# Side-chain requirements of a minibinder against a clostridial bS18 acetyltransferase

The target is the [ribosomal protein bS18]-alanine N-acetyltransferase of Clostridia, an enzyme that acetylates the amino terminus of a small-subunit ribosomal protein. The site considered here combines an exposed stretch of β-sheet, acidic residues on nearby helices, and loops rich in aromatic residues and arginine.

Target sequence: MKTEIFPMGEEHLDSLAELEKICFSQPWSRQALADELENDSAFFFVAETDGEVSGYVGLIITAGQSYITNIAVFPKFRRMGIAKMLFERLFSIAEKCDLEFISLEVRPSNYNAISLYKSLGFEEIGLRKRFYRNPTEDALIMTKTFWRNGIYE

Starting sequence of the 92-residue minibinder: MLSHPEKVEKVLERVVEKYNEKFNKDFLKDIAGLNQKQAKKFIKELFKKEGIEVHVVKMQGGAYVIFTFPDGRKFRLFINEDGDDVSDVEEI

All structures and binding outcomes here are computational predictions, and none has been measured. Each variant is made from, and compared with, the parent sequence, meaning the best design up to that point. Target residues are always identified as such; all other residues belong to the binder.

## 1. Gly61Leu + Tyr64Gln

Gly61Leu + Tyr64Gln is predicted to weaken binding. In the parent sequence, Tyr64 on the second strand lies against target Tyr67 and hydrogen-bonds to target Glu105 and Arg128, while loop residue Gly61 grazes target Phe131 and Tyr132. The variant cannot be placed reliably on the target, so loss of the ring and crowding by leucine are only possible explanations.

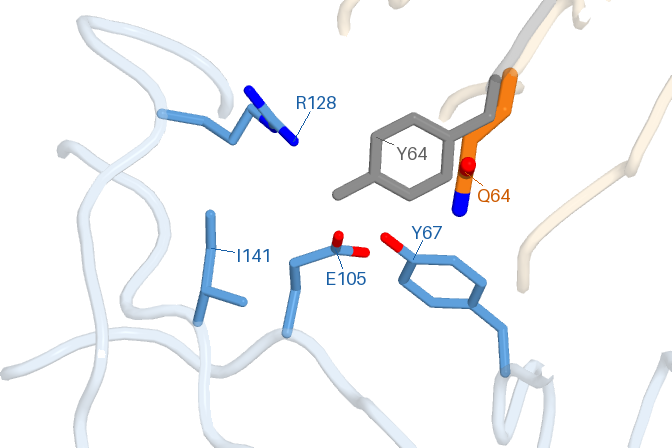
Tyr64Gln near target Tyr67, Glu105 and Arg128, with the old side chain in gray, the new one in orange and target residues in blue. In every panel, a dashed line is a polar contact in that particular model; the text follows the consensus of the predictions, so the two can differ.

## 2. Gln36Arg + Ile66Met

On the computed evidence, Gln36Arg + Ile66Met makes little difference to binding. Arg36, in the third helix, turns a marginal contact with target Glu36 into a salt bridge. Met66, on the second strand, retains the contacts with target Ala63 and Gln65 and also reaches target Tyr67. Additional contacts need not improve a design, and neither substitution is kept.

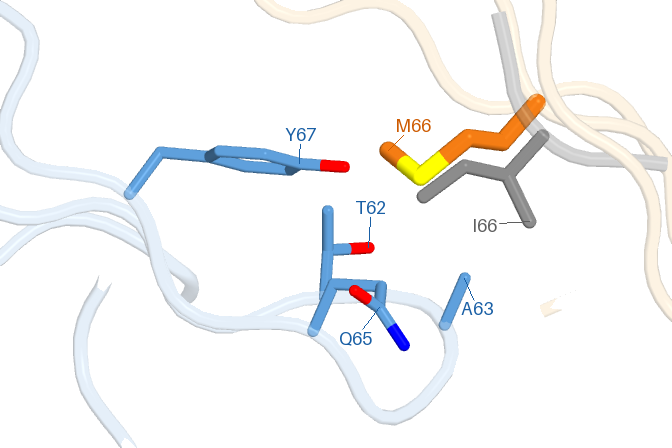
Ile66Met beside target Thr62, Ala63, Gln65 and Tyr67.

## 3. Thr68Val

After Thr68Val, the binder is expected to hold the target more tightly than the parent sequence does. Threonine at this second-strand position has no persistent target contact, and valine only brushes target Ala63, so contacts explain little. Replacing a hydroxyl with a methyl group preserves the β-branched shape that suits a strand and may improve local nonpolar packing. Val68 is carried forward.

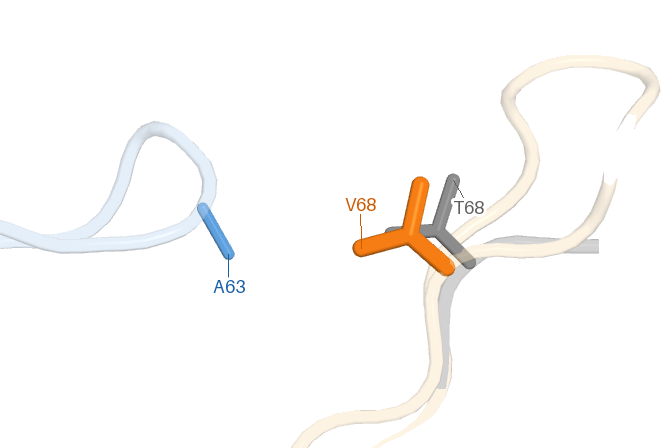
Thr68Val near target Ala63.

## 4. Lys74Tyr

Once Lys74Tyr is in the sequence, predicted affinity is lower. Lys74, on the third strand, donates a hydrogen bond to the backbone of target Ala63, whereas tyrosine merely rests against that residue. The flexible amine probably serves this backbone site better than an aromatic ring can.

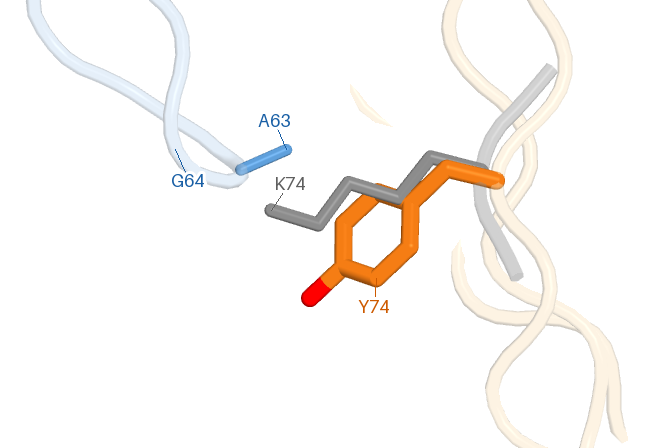
Lys74Tyr beside target Ala63 and Gly64.

## 5. Asn35Val + Ile92Ser

The Asn35Val + Ile92Ser variant is modelled as binding far less strongly than the parent sequence. Beforehand, loop residue Asn35 lightly contacts target Asp35, and the terminal Ile92 leans on target Gln65. Both positions reverse their polarity, but the variant has no dependable binding geometry from which to trace the cause.

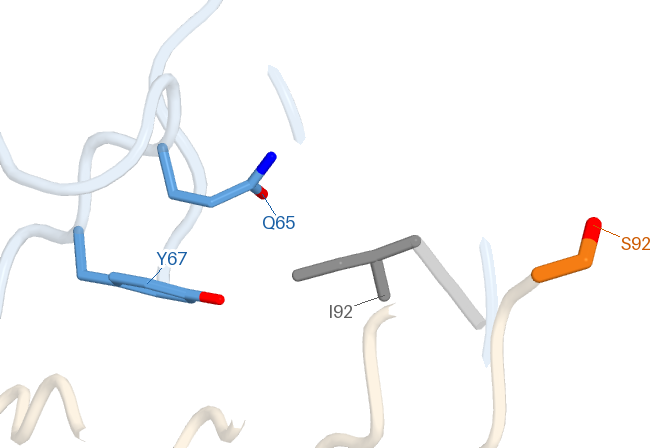
Ile92Ser near target Gln65 and Tyr67, with the variant superimposed on the earlier design's pose.

## 6. Leu46Glu + Glu81Asn

If the binder acquires Leu46Glu + Glu81Asn, the complex is predicted to be much more stable. Position 46, in the third helix, makes no lasting target contact with either side chain, and loop position 81 only skims target Gln26 in both forms. Lys58 gains a contact with target Ala32, but the contacts hardly explain so large an effect. Both substitutions join Val68 in the parent sequence.

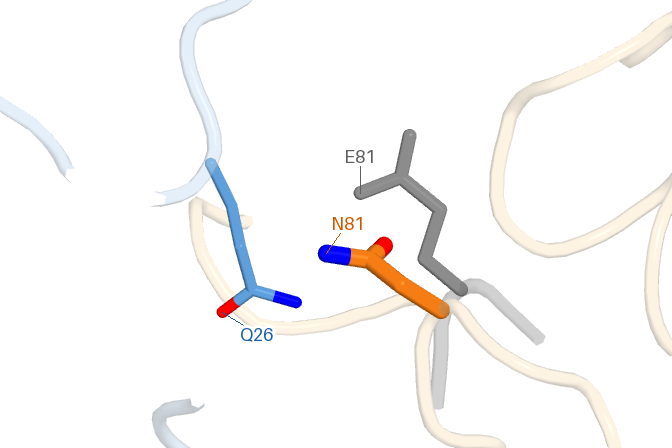
Glu81Asn near target Gln26.

## 7. Gln60Met + Gly61Tyr

Gln60Met + Gly61Tyr is expected to weaken binding greatly. Methionine keeps this loop in contact with target Phe24 but cannot reproduce the glutamine's hydrogen bond to target Glu20. Tyr61 settles against target Phe131 and Tyr132, while Met59 loses target Phe131 and Lys58 loses target Ala32. The missing amide, the added bulk or both may be responsible.

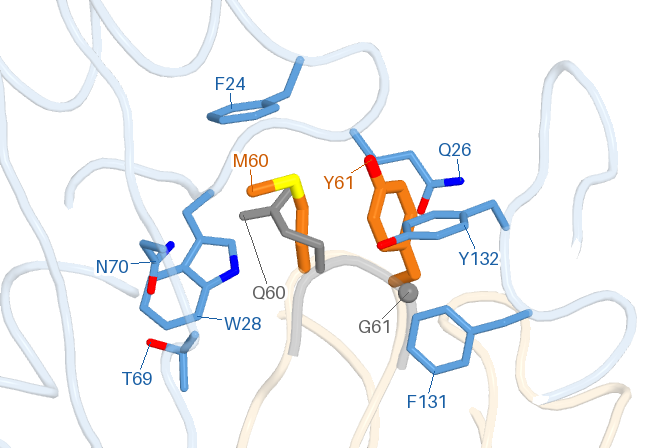
Gln60Met + Gly61Tyr among target Phe24, Gln26, Trp28, Phe131 and Tyr132.

## 8. His55Asp + Gln60Arg

His55Asp + Gln60Arg amounts to a predicted loss for binding. On the first strand, aspartate preserves the hydrogen bond to target Thr62 but gives up histidine's packing against target Ala63. Arg60 replaces the hydrogen bond to target Glu20 with a salt bridge and reaches target Gln26 and Tyr132, while Lys58 again leaves target Ala32. The new charge pair apparently fails to offset the other changes.

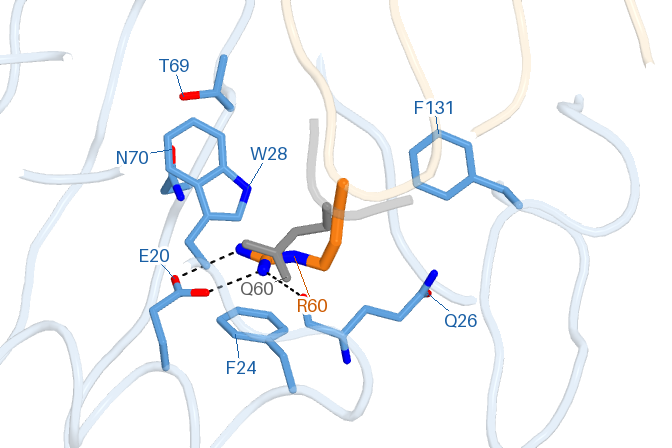
Gln60Arg among target Glu20, Phe24, Gln26 and Trp28.

## 9. Lys58Tyr + Glu90Ile

After Lys58Tyr + Glu90Ile, the modelled binder holds the target more loosely. Lys58, on the first strand, spans target Trp28 and Ala32, whereas tyrosine contacts only the tryptophan. Near the carboxyl terminus, isoleucine removes a faint contact with target Arg128, along with the complementary charge. Either change could account for the decline.

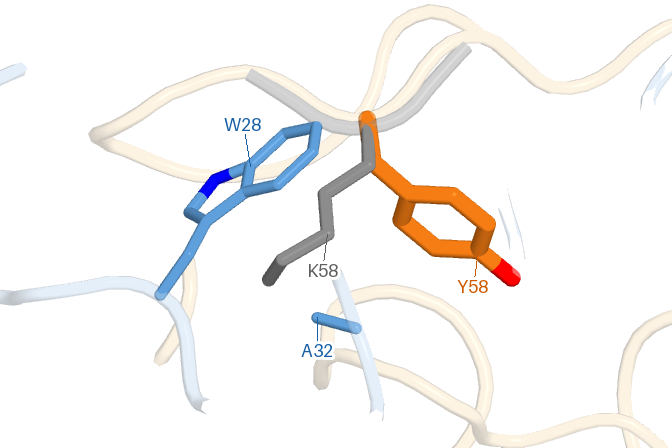
Lys58Tyr beside target Trp28 and Ala32.

## 10. Val8Ile + Ile31Leu

With Val8Ile + Ile31Leu in the sequence, computed affinity is essentially unchanged. These positions, in the first and second helices, have no sustained contact with the target before or after. Such conservative hydrophobic exchanges are presumably tolerated by the fold, and the parent sequence stays as it is.

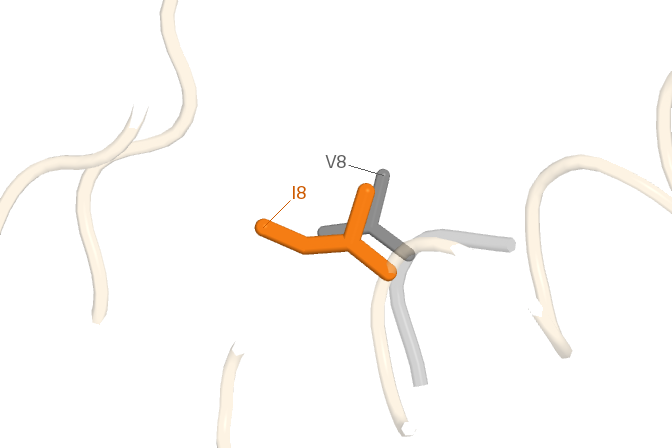
Val8Ile, with no target residue near enough to be drawn.

## 11. Leu34Asn + Gly61Pro

The Leu34Asn + Gly61Pro variant is predicted to bind more strongly than the parent sequence. Whereas loop residue Leu34 has no stable partner on the target, asparagine hydrogen-bonds to the backbone of target Pro27 and Ser29 and lies against target Trp28. Pro61 turns glycine's glancing contacts into packing against target Gln26, Phe131 and Tyr132, and neighbouring Gln60 engages target Glu20, Gln26 and Trp28 more fully. Proline may brace the loop while asparagine adds a polar anchor, although their contributions cannot be separated. Both are carried forward.

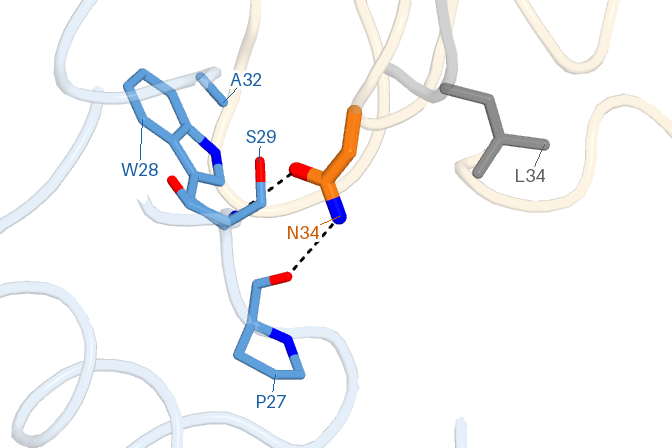
Leu34Asn beside target Pro27, Trp28 and Ser29, with the old binder superimposed on the new pose.

## 12. Gln60Phe + Asn81Leu

Should the binder acquire Gln60Phe + Asn81Leu, the modelled complex becomes far less stable. Phenylalanine still meets target Phe24, but the hydrogen bonds to target Glu20 and to the backbone of target Gln26 and Thr69 disappear. Adjacent Met59 also loses its backbone bond to target Trp28. Leu81 contacts target Gln26 as asparagine does, making position 60 the likelier cause.

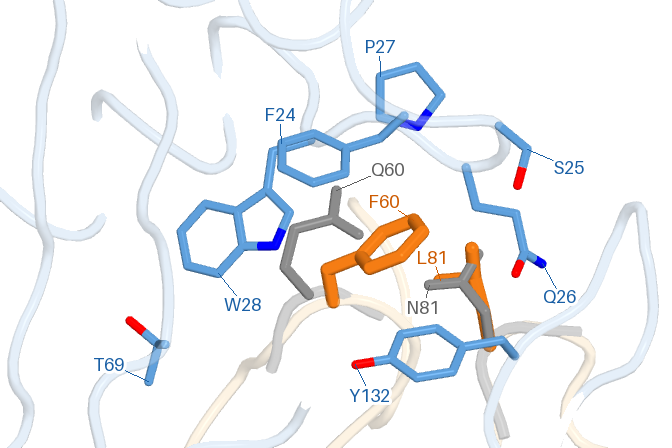
Gln60Phe + Asn81Leu among target Phe24, Gln26, Trp28, Thr69 and Tyr132.

## 13. Lys58Thr + Phe78Met

The prediction is that Lys58Thr + Phe78Met weakens binding severely. The shorter threonine keeps target Trp28 but loses target Ala32. On the third strand, Met78 touches target Arg128 and Phe131 as phenylalanine does, though a flexible chain may replace a flat ring poorly. Pro61 and Tyr64 also lose packing against target Gln26 and Arg128, respectively, suggesting a wider disturbance.

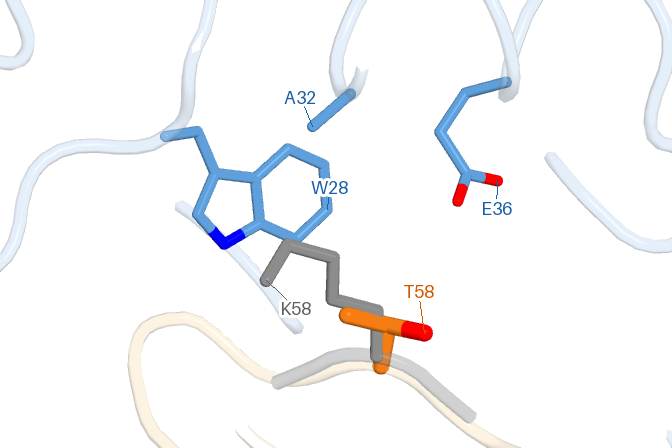
Lys58Thr near target Trp28, Ala32 and Glu36.

## 14. Asn81Ser

Asn81Ser is roughly neutral for predicted binding. The smaller serine withdraws to a slight contact with target Gln26, and Asp82 loses its hydrogen bond to the same residue. These interactions therefore seem to contribute little. The parent sequence keeps Asn81.

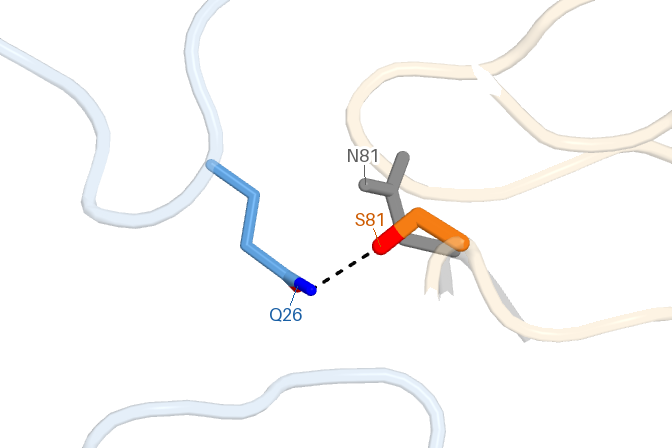
Asn81Ser near target Gln26.

## 15. Val57Leu + Gln60Glu

After Val57Leu + Gln60Glu, the binder is expected to hold the target far more loosely. Leu57, on the first strand, maintains valine's contacts with target Ile60 and Tyr67 and adds target Thr62. Glu60 has nearly the shape of glutamine, but places a negative charge beside target Glu20 and loses the bonds to that residue and the target backbone. Repulsion and the missing donor plausibly outweigh a new hydrogen bond to target Asn70, although leucine may also contribute.

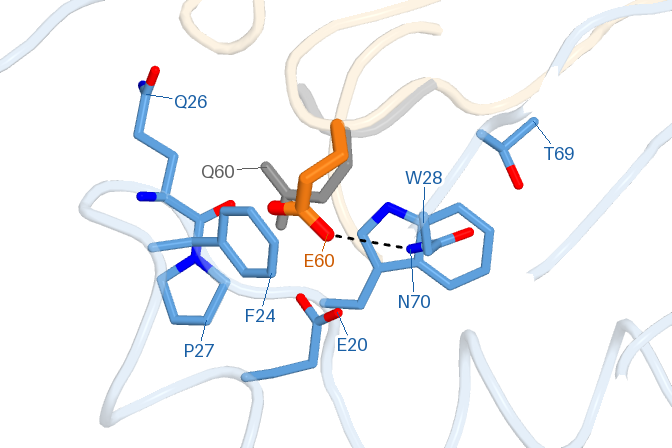
Gln60Glu among target Glu20, Phe24, Trp28, Thr69 and Asn70.

## 16. His55Asp + Asn80Asp

Once His55Asp + Asn80Asp is introduced, computed affinity falls. Asp55 again keeps the bond to target Thr62 while losing target Ala63, and Ile66 parts from target Ala63 and Gln65. Loop position 80, previously at the margin of contact, forms a salt bridge with target Arg133, as does Asp85, but Asp82 loses its own. This exchange of charge partners seems insufficient to repay the lost packing.

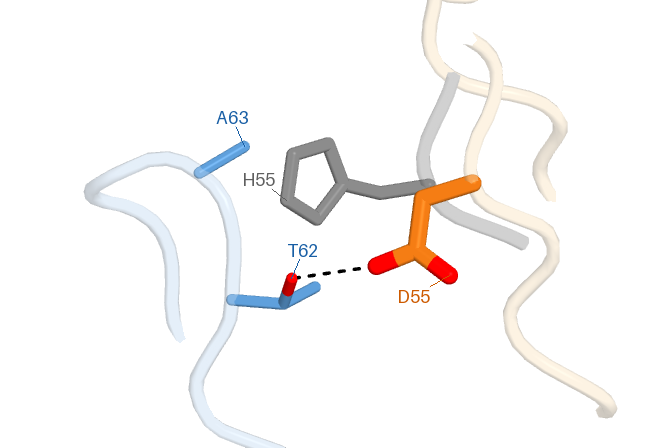
His55Asp beside target Thr62 and Ala63.

## 17. Lys58His + Tyr64His

The Lys58His + Tyr64His variant is computed to bind less strongly than the parent sequence. His58 gains a hydrogen bond to target Trp28 but, like tyrosine and threonine, misses target Ala32. His64 still bonds to target Glu105 but no longer to target Arg128, which also loses its salt bridge with Glu90. The shorter ring may be unable to bridge both partners as the tyrosine hydroxyl does.

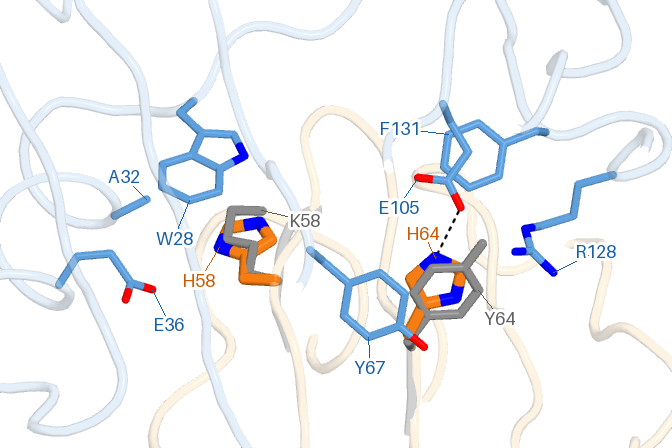
Lys58His + Tyr64His with target Trp28, Ala32, Tyr67, Glu105 and Arg128.

## 18. Met59Arg

If the binder acquires Met59Arg, the complex is expected to be less stable. Arginine preserves this loop residue's contacts with target Trp28, Tyr67 and Thr69, and adds a salt bridge to target Glu105, a hydrogen bond to the backbone of target Ile68 and packing against target Phe131. However, Gln60 loses its backbone bond to target Thr69 and its contact with target Asn70. That disruption, with the cost of stripping water from a charged group, probably exceeds the gains.

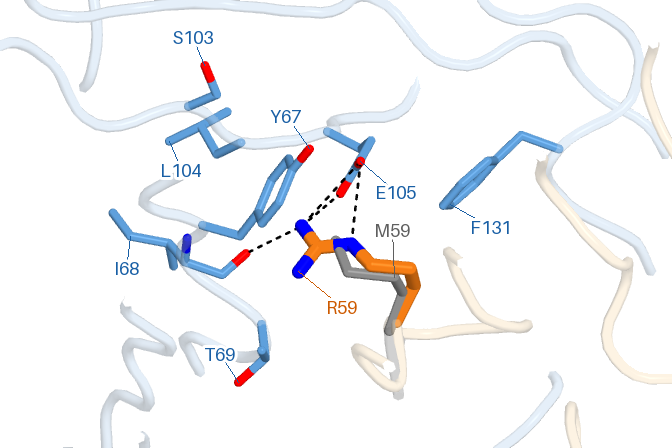
Met59Arg among target Tyr67, Ile68, Thr69, Glu105 and Phe131.

## The best design and the preferences of the site

The best design carries Leu34Asn + Leu46Glu + Gly61Pro + Thr68Val + Glu81Asn. Its interface is modelled with confidence, and its predicted binding is far better than that of the starting sequence.

Final sequence: MLSHPEKVEKVLERVVEKYNEKFNKDFLKDIAGNNQKQAKKFIKEEFKKEGIEVHVVKMQPGAYVIFVFPDGRKFRLFINNDGDDVSDVEEI

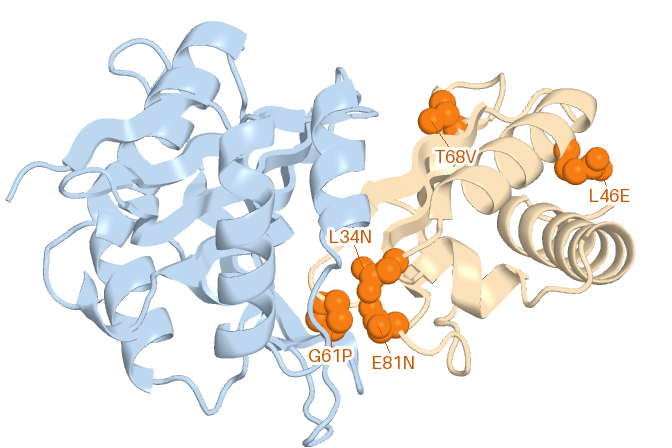
The whole final complex, with the target in pale blue, the binder in pale orange and side chains that differ from the start as orange spheres.

The predictions favor an interface centred on binder residues 58 to 61. Lys58 spans target Trp28 and Ala32, uncharged Met59 covers target Tyr67 and Thr69, Gln60 offers a neutral amide to target Glu20, and compact Pro61 meets target Phe131 and Tyr132. Every variant that replaces Lys58 or Gln60 fares worse, although each also carries a second substitution.

Around this centre, the predictions favor hydrogen-bond donors that reach the target backbone, as Asn34 and Lys74 do, and nonpolar valine at position 68. Paired substitutions more tentatively support keeping the rings of His55, Tyr64 and Phe78, together with Asn35, Ile92, Glu46 and a small neutral polar residue at position 81. They argue against an acidic or hydrophobic residue at position 60, tyrosine at 74, and any new salt bridge obtained at the expense of existing packing or backbone hydrogen bonds.